User: Here is my target, an HTH-type transcriptional regulator from Bacillales: MKREGIGELDLELTPRMQLQRRMIDAIAQTMDLYGANYSFGQLYGIMFFEDRPMTLEEMKHMMSMSKSNMSYGVRSLISSGMVTKLTEKQDRKDLYMAETDFFRAFRSFFTMKLQREIDVMNEALEHVLPGLQELLEEAELSEDERERCLIDYAKIQHAVEFYQSLQQFVDELRVGDILPYKGGA

And the starting nanobody: QVQLVESGGGSVQPGESLRLSCQASGRGSRILSIAWYRQAPGKQRELVARITVYGIINYGDSAWGRFTISRDNTRNTVYLQMTSLNVEDTAVYYCNGIAAPLSNRVEIDEYWGRGTQVTVSS

Folding the sequences together gives this model.
């Protein structure tokens, strides 16, 4: 049973928490570099160090955010595999917890980002490559335009080869062959 | 129960500075944020500055560039350093706290101090 007085109220970042804040800011900056919202990276970092189930209400106040922004941020972190919604509740409120294994958390995050790039590029390549093939088959195409189409076709084929290699890299990353999960996978 | 006690208010001349203090007390609670609000006669209470337990700071429009919220090395005290004060800063300044019991972190409550008067006049 706690009997201590005013000392139980900790308003100051302790030296340990000041060190945590430095890492939280680094995590947020890194995720911002990869196109994630800076504040959502701060949220993940805070949850990482709190290392316990938390409610949206508590997180909202720690972040000084609106409820709607907090809800959106938590869903974004869940979709990237960095936060998990727990099955148990406390006082009928949902609980959330950060993934604390960086290999798992950042592998999930990176594969999602890289797969999005591959998908965007492949969709464009799927239109451009057949389009160039059709132009090269036109009888009315001038000799100069035909040569330019052949050069463009070679560039597009080079891009196809690159994104096939990048897809293989992402597949290997997803299964842990490149950035292996501790404990063997 | 969390109690918030403001101090440091008073009368000053335009252009002068003033530092307000908010001391929190109460057993078994964790403070999630401390904020300063103010209310001038005939106006709505407005946020001046907020600092969270992780040091995330928000300033209200009236405070931007002139006021600084901080915590010192002594625990349970938050400061509002006000500089370049003008007559429009005359108001009652209130400390606001958001806290949860250490025994049940989902029971989050809001607390208010009684306020401290700041008067800026020549």
């Amino acid at each position: 049973m706690k009997r201590e007085g005013i000392g139980e109220l900790d308003l100051e970042l302790t030296p340990r928490m000041q060190l945590q804040r430095r890492m939280i800011d680094a995590i947020a900056q890194t995720m911002d570099l990869y196109g994630a919202n800076y504040s959502f990276g701060q949220l993940y970092g805070i949850m990482f160090f709190e290392d316990r189930p938390m409610t949206l209400e508590e997180m909202k106040h720690m972040m000084s955010m609106s409820k709607s922004n907090m809800s959106y941020g938590v869903r974004s972190l869940i979709s990237s595999g960095m936060v998990t919604k727990l099955t148990e509740k406390q006082d009928r409120k949902d609980l959330y917890m950060a993934e604390t294994d960086f290999f798992r958390a950042f592998r999930s995050f990176f594969t999602m980002k890289l797969q999005r790039e591959i998908d965007v590029m492949n969709e464009a390549l799927e239109h451009v490559l057949p389009g160039l093939q059709e132009l090269l088959e036109e009888a009315e195409l001038s000799e100069d335009e035909r040569e330019r189409c052949l050069i463009d076709y070679a560039k597009i084929q080079h891009a196809v080869e690159f994104y096939q290699s990048l897809q293989q890299f992402v597949d290997e990353l997803r299964v842990g062959d490149i950035l292996p999960y501790k404990g063997g996978a | 129960q969390v109690q918030l006690v403001e101090s440091g208010g008073g009368s000053v001349q335009p252009g002068e500075s003033l530092r307000l203090s908010c001391q929190a007390s109460g057993r078994g609670s964790r403070i999630l944020s401390i904020a300063w609000y103010r209310q001038a006669p005939g106006k709505q209470r407005e946020l001046v500055a907020r600092i969270t337990v992780y040091g995330i700071i928000n300033y209200g429009d009236s405070a931007w560039g002139r006021f600084t919220i901080s915590r010192d090395n002594t625990r349970n005290t938050v400061y509002l350093q006000m500089t370049s004060l003008n007559v429009e800063d005359t108001a009652v300044y209130y400390c606001n706290g958001i806290a949860a019991p250490l025994s049940n972190r989902v029971e989050i409550d809001e607390y208010w101090g009684r306020g401290t008067q700041v008067t800026v006049s020549s």

How does it sit?

Advisor: Every pose and outcome here reflects a computer prediction of the interface, not an experiment. Numbering runs sequentially along each chain.

In CDR2, Tyr54 lies against target Met17, Ile24, Ile46 and Met62 and hydrogen-bonds to target Glu50 and Arg21. In CDR1, Arg30 forms a salt bridge with that glutamate, while Leu32 rests on target Glu58, His61 and Met62. CDR3 reaches the target's Gln90 to Lys93 loop, and the framework meets target Leu11 and Glu12.

User: What happens if I mutate the nanobody's tyrosine 54 to asparagine and isoleucine 56 to phenylalanine?

Advisor: Predicted binding is much weaker, with no reliable pose. Asparagine is probably too small and polar for Tyr54's hydrophobic site, though phenylalanine might also crowd target Met63, which Ile56 touches.

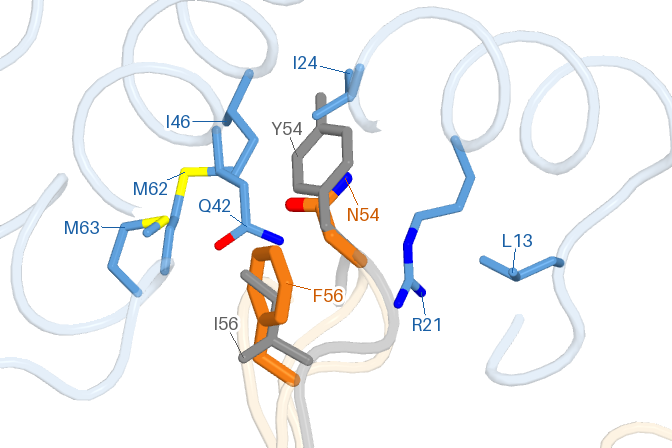
Tyrosine 54 to asparagine and isoleucine 56 to phenylalanine near target Ile46 and Met63, with old side chains gray, new ones orange and target residues blue. In every panel, a dashed line is a polar contact in that particular model; only those that persist from model to model count as bonds in the text.

User: And leucine 32 to valine with glycine 55 to asparagine?

Advisor: This candidate is expected to be a weaker binder. The shorter Val32 keeps target His61 and Met62 but loses Glu58, which may matter. Asn55 merely preserves glycine's backbone hydrogen bond to target Arg21.

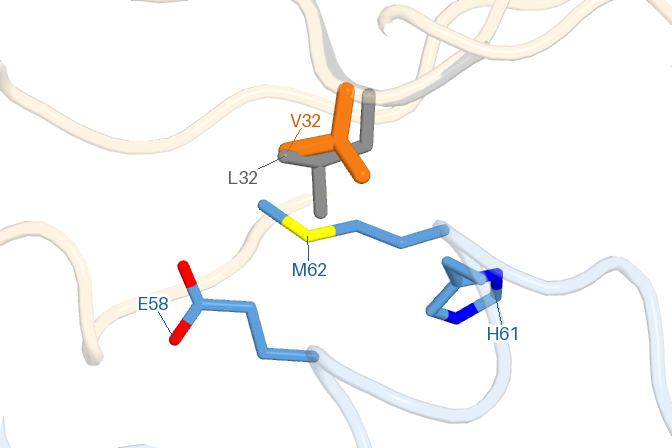
Leucine 32 to valine beside target Glu58, His61 and Met62.

User: Glycine 55 to valine with valine 106 to alanine?

Advisor: Predicted binding is stronger, so this becomes the working design. Val55 trades the backbone bond to target Arg21 for packing against Leu11 and Leu13, plausible partners for a nonpolar side chain. Ala106 gives up target Thr55 and Asp91 but retains Gln90 and a backbone bond to Lys93. Either mutation could be responsible.

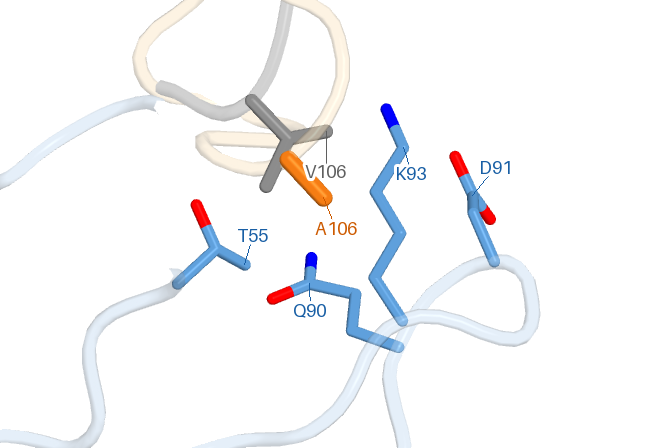
Valine 106 to alanine near target Thr55, Gln90, Asp91 and Lys93.

User: Leucine 32 to tyrosine and asparagine 58 to aspartate?

Advisor: Binding is predicted to weaken, despite new hydrogen bonds from Tyr32 to target Glu58 and from Asp58 to target Ser64. Val53 leaves target Met62 and Tyr54 loses its bond to target Arg21, so the bulkier ring may displace CDR2.

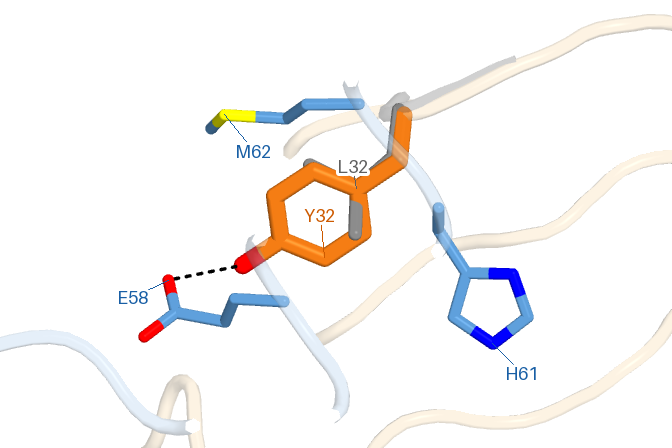
Leucine 32 to tyrosine beside target Glu58, His61 and Met62.

User: What about leucine 32 to glutamine and tyrosine 54 to tryptophan?

Advisor: Expect a much weaker binder, with no dependable placement. Glutamine puts a polar group where leucine meets target Met62, and tryptophan may be too large for tyrosine's site.

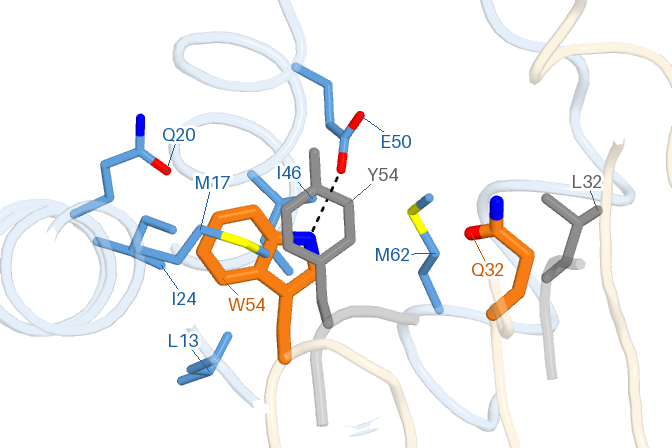
Leucine 32 to glutamine and tyrosine 54 to tryptophan, with target Met17, Ile46 and Met62.

User: Serine 33 to arginine and threonine 52 to alanine?

Advisor: Predicted binding falls sharply, and the pose is uncertain. Alanine lacks the hydroxyl that bonds Thr52 to the backbone of target Met62. Arginine may also be hard to fit where Ser33 only grazes target His61.

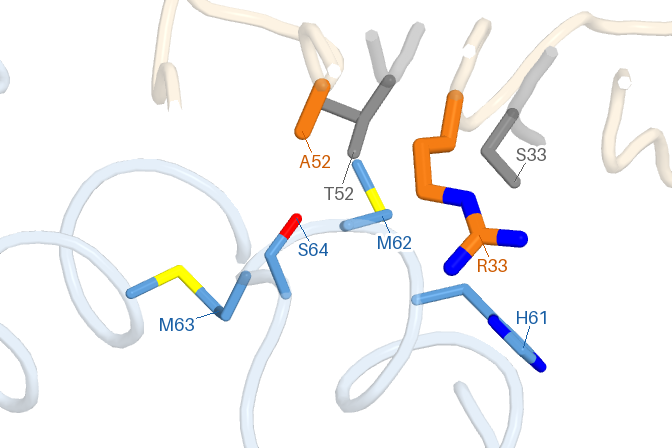
Serine 33 to arginine and threonine 52 to alanine near target His61 and Met62.

User: Valine 55 back to glycine, with arginine 105 to tyrosine?

Advisor: Predicted binding is essentially unchanged, so the working design stays. Gly55 exchanges the leucine contacts for its bond to target Arg21. Tyr105 removes a positive charge beside target Arg52 and also reaches target Glu58. The effects might cancel, but the pose shifts, clouding the comparison.

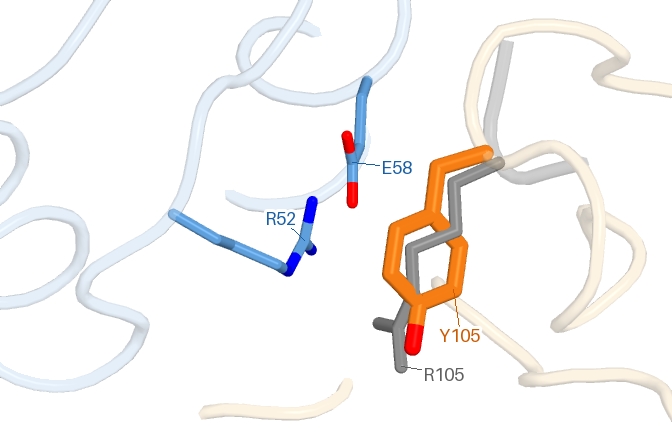
Arginine 105 to tyrosine beside target Arg52 and Glu58.

User: Leucine 32 to arginine and threonine 52 to phenylalanine?

Advisor: This is expected to be a far weaker binder, and no convincing pose emerges. Both original residues touch target Met62. Arginine brings charge to that nonpolar contact, while phenylalanine adds bulk and cannot make threonine's hydrogen bond.

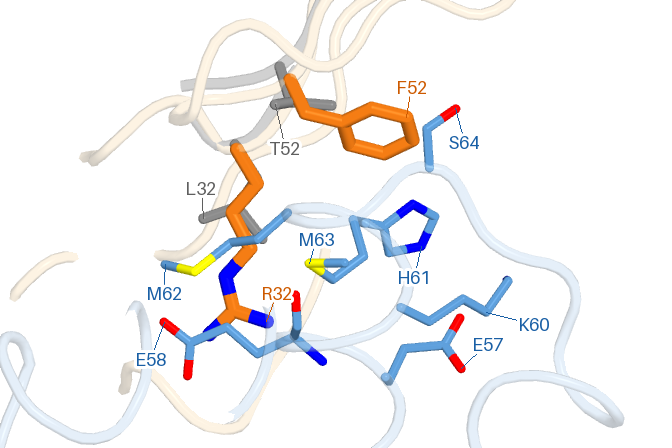
Leucine 32 to arginine and threonine 52 to phenylalanine, overlaid on the earlier pose near target His61 and Met62.

User: Isoleucine 57 to lysine and asparagine 58 to aspartate?

Advisor: The pair is expected to make a stronger binder, and both mutations join the working design. Ile57 has no steady partner, whereas Lys57 forms a salt bridge with target Glu12. Asp58 turns a glancing contact with target Ser64 into a hydrogen bond, and the binder's Arg50 bonds there too. Framework Arg71 and Asn73 gain backbone bonds to target Glu12 and Leu11. Polar anchoring at two sites may explain the gain, though neither mutation is tested alone.

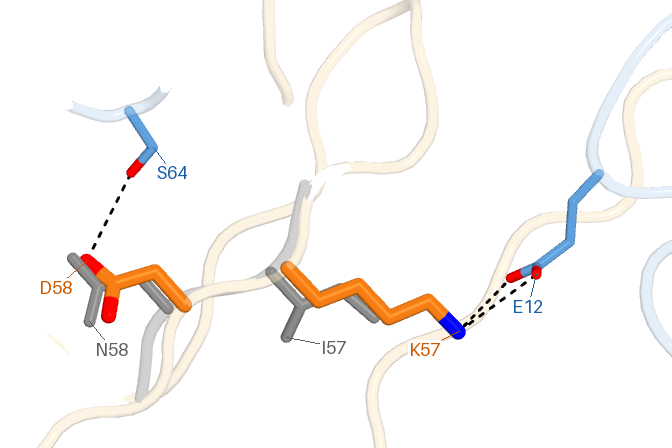
Isoleucine 57 to lysine and asparagine 58 to aspartate, with target Glu12 and Ser64.

User: Arginine 30 to histidine and isoleucine 108 to glutamine?

Advisor: Predicted binding is weaker. Neither new residue holds a steady contact, so the salt bridge to target Glu50 disappears along with isoleucine's packing on target Glu57, Glu58 and His61.

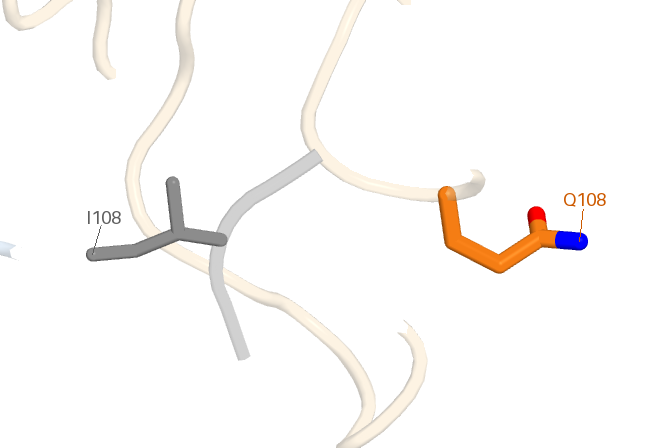
Isoleucine 108 to glutamine, with the old binder overlaid on the new pose and no target residue close enough to draw.

User: Serine 33 to glycine and asparagine 104 to serine?

Advisor: A weaker binder is expected. Asn104 hydrogen-bonds to target Gln90 and Asp91, but the shorter serine reaches only Asp91. Gly33 loses a slight touch on target His61, and Asn73's bond to target Leu11 also goes.

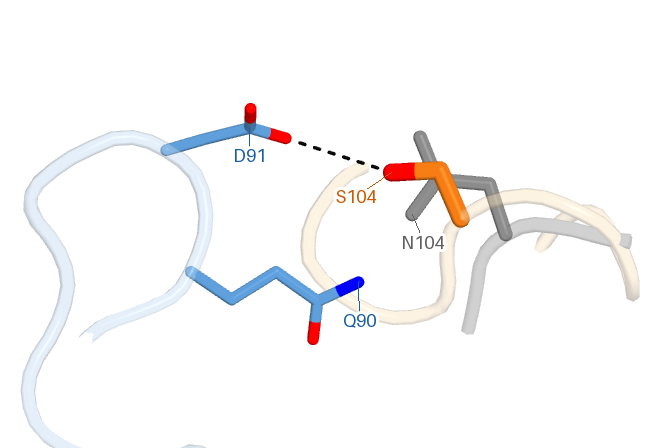
Asparagine 104 to serine beside target Gln90 and Asp91.

User: Isoleucine 98 to leucine and asparagine 104 to glycine?

Advisor: Predicted binding drops. Leu98 still rests on target His61, but Gly104 replaces two hydrogen bonds with one from its backbone to target Gln90. Although Ala106 gains a bond to target Asp91, asparagine's amide seems to suit this loop better.

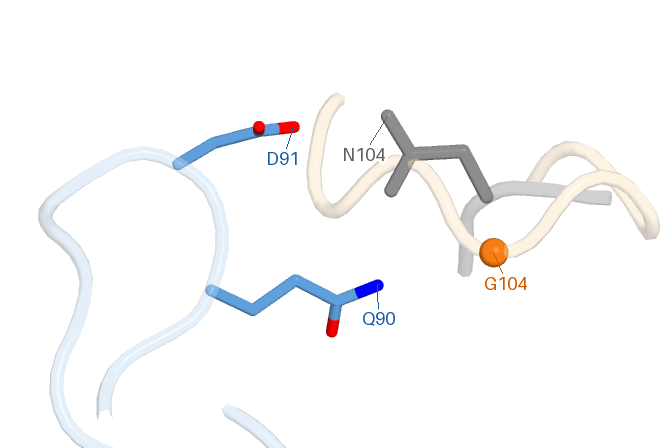
Asparagine 104 to glycine beside target Gln90 and Asp91.

User: Valine 53 to isoleucine and tyrosine 54 to arginine?

Advisor: Binding is predicted to be far weaker, without a trustworthy pose. Isoleucine only modestly enlarges the residue touching target Met62. The likelier problem is arginine's charge among hydrophobic residues near target Arg21.

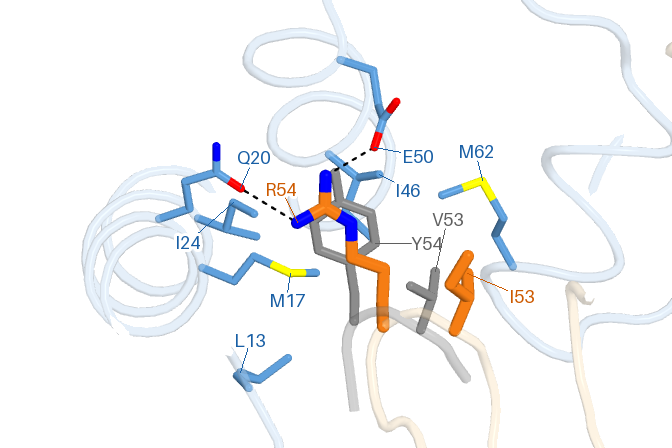
Valine 53 to isoleucine and tyrosine 54 to arginine near target Met17, Ile46 and Met62.

User: Tyrosine 54 to valine and valine 55 to histidine?

Advisor: This candidate is expected to be a weaker binder. Val54 still touches target Ile46 and Met62 but loses Met17, Ile24 and Glu50, suggesting an underfilled site. His55 keeps the contacts Val55 now makes with target Glu12, Leu13 and Arg21.

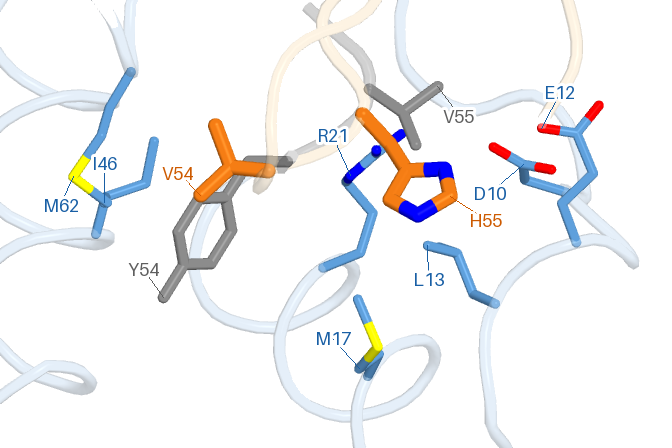
Tyrosine 54 to valine and valine 55 to histidine near target Leu13, Arg21, Ile46 and Met62.

User: Serine 33 to asparagine and isoleucine 56 to arginine?

Advisor: Predicted binding is much weaker, and the nanobody finds no clear position. Arginine probably suits target Met63 less well than nonpolar isoleucine does, though enlarging Ser33 near target His61 could contribute.

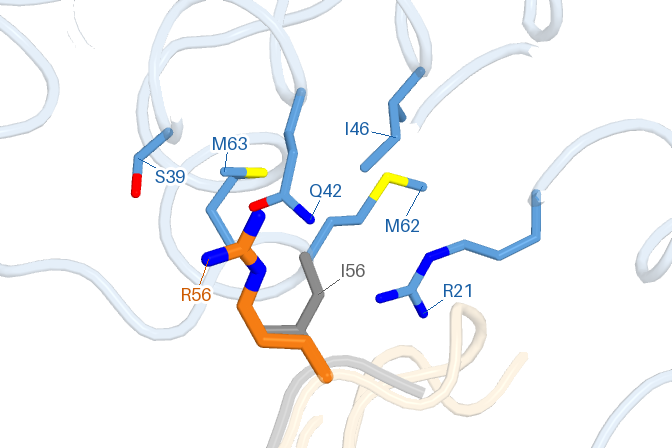
Isoleucine 56 to arginine, overlaid on the earlier pose near target Arg21, Ile46 and Met63.

User: Aspartate 58 to tyrosine and arginine 105 to isoleucine?

Advisor: The expected result is a much weaker binder. Tyr58 loses the hydrogen bond to target Ser64, and Ile105 only brushes target Arg52 and its neighbors. Framework contacts with target Leu11 and Glu12 also fall away, which may outweigh any relief of charge repulsion.

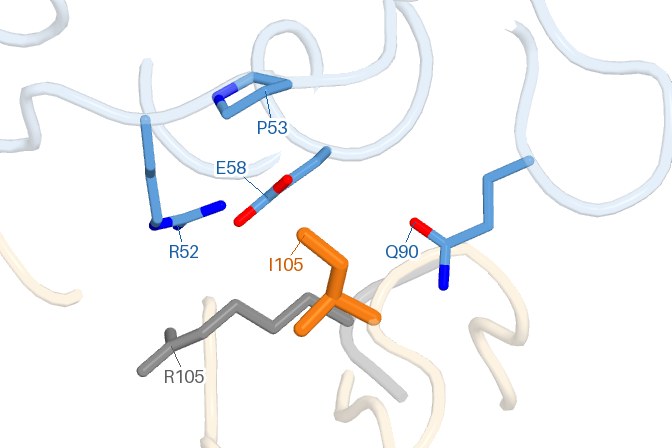
Arginine 105 to isoleucine near target Arg52, Pro53, Glu58 and Gln90.

User: Arginine 50 to proline and threonine 52 to proline?

Advisor: Predicted binding weakens greatly, with no credible pose. Prolines cannot supply the original hydrogen bonds to target Ser64 and Met62, and may distort the strand leading into CDR2.

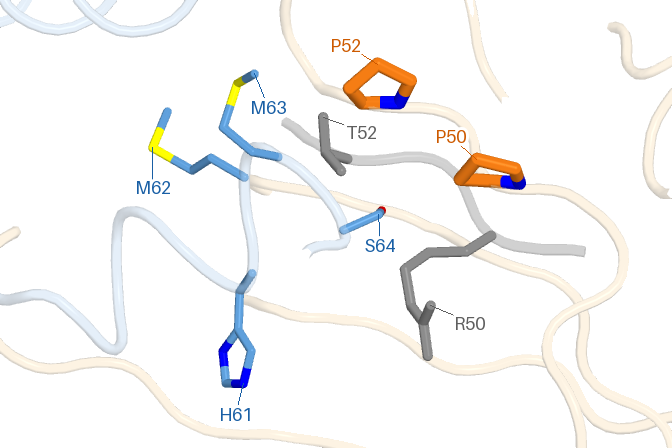
Arginine 50 to proline and threonine 52 to proline near target Met62 and Ser64.

User: Valine 53 to methionine and tyrosine 54 to phenylalanine?

Advisor: Predicted binding is far weaker. Met53 keeps valine's contact with target Met62. Phe54, lacking a hydroxyl, loses the bond to target Glu50 and the packing on Ile24 and Met62. The hydroxyl may hold the ring in place, although methionine's bulk could also interfere.

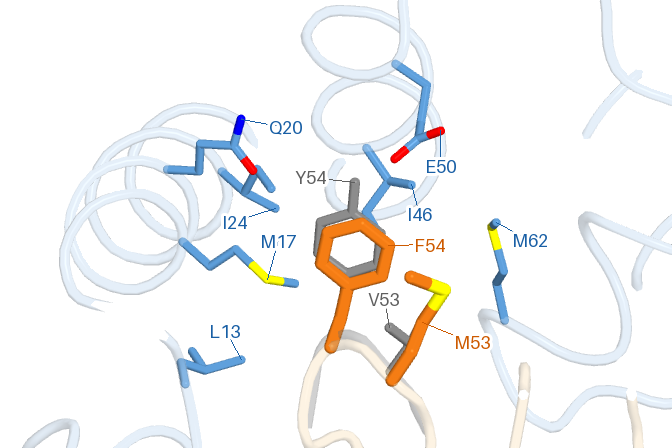
Valine 53 to methionine and tyrosine 54 to phenylalanine near target Ile24, Glu50 and Met62.

User: Which design comes out best, and what does this target want?

Advisor: The best carries glycine 55 to valine, isoleucine 57 to lysine, asparagine 58 to aspartate and valine 106 to alanine. Its predicted binding is much stronger than the start's, with a confidently modelled interface.

Its sequence: QVQLVESGGGSVQPGESLRLSCQASGRGSRILSIAWYRQAPGKQRELVARITVYVIKDYGDSAWGRFTISRDNTRNTVYLQMTSLNVEDTAVYYCNGIAAPLSNRAEIDEYWGRGTQVTVSS

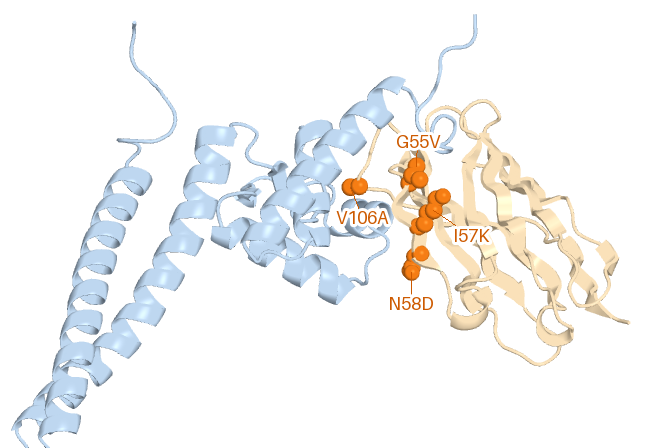
The final complex, with the target pale blue, the binder pale orange and the changed side chains as orange spheres.

Because mutations come in pairs, individual preferences are inferences. The predictions favor Tyr54 at the center, its ring against the target's hydrophobic patch and its hydroxyl on target Glu50. Around target Met62 and Met63, they favor aliphatic Leu32, Val53 and Ile56, plus a small hydrogen-bond donor, Thr52.

Farther out, they favor complementary polar groups: Arg30 for target Glu50, Lys57 for target Glu12, Arg50 and Asp58 for target Ser64, and Asn104 for target Gln90 and Asp91. Nonpolar Ile108 covers target His61, while binder positions 55 and 105 appear more flexible.

They argue against replacing Tyr54 or Thr52, adding bulk or charge at binder positions 32, 33 and 56, shortening Leu32 or Asn104, and putting prolines at the base of CDR2.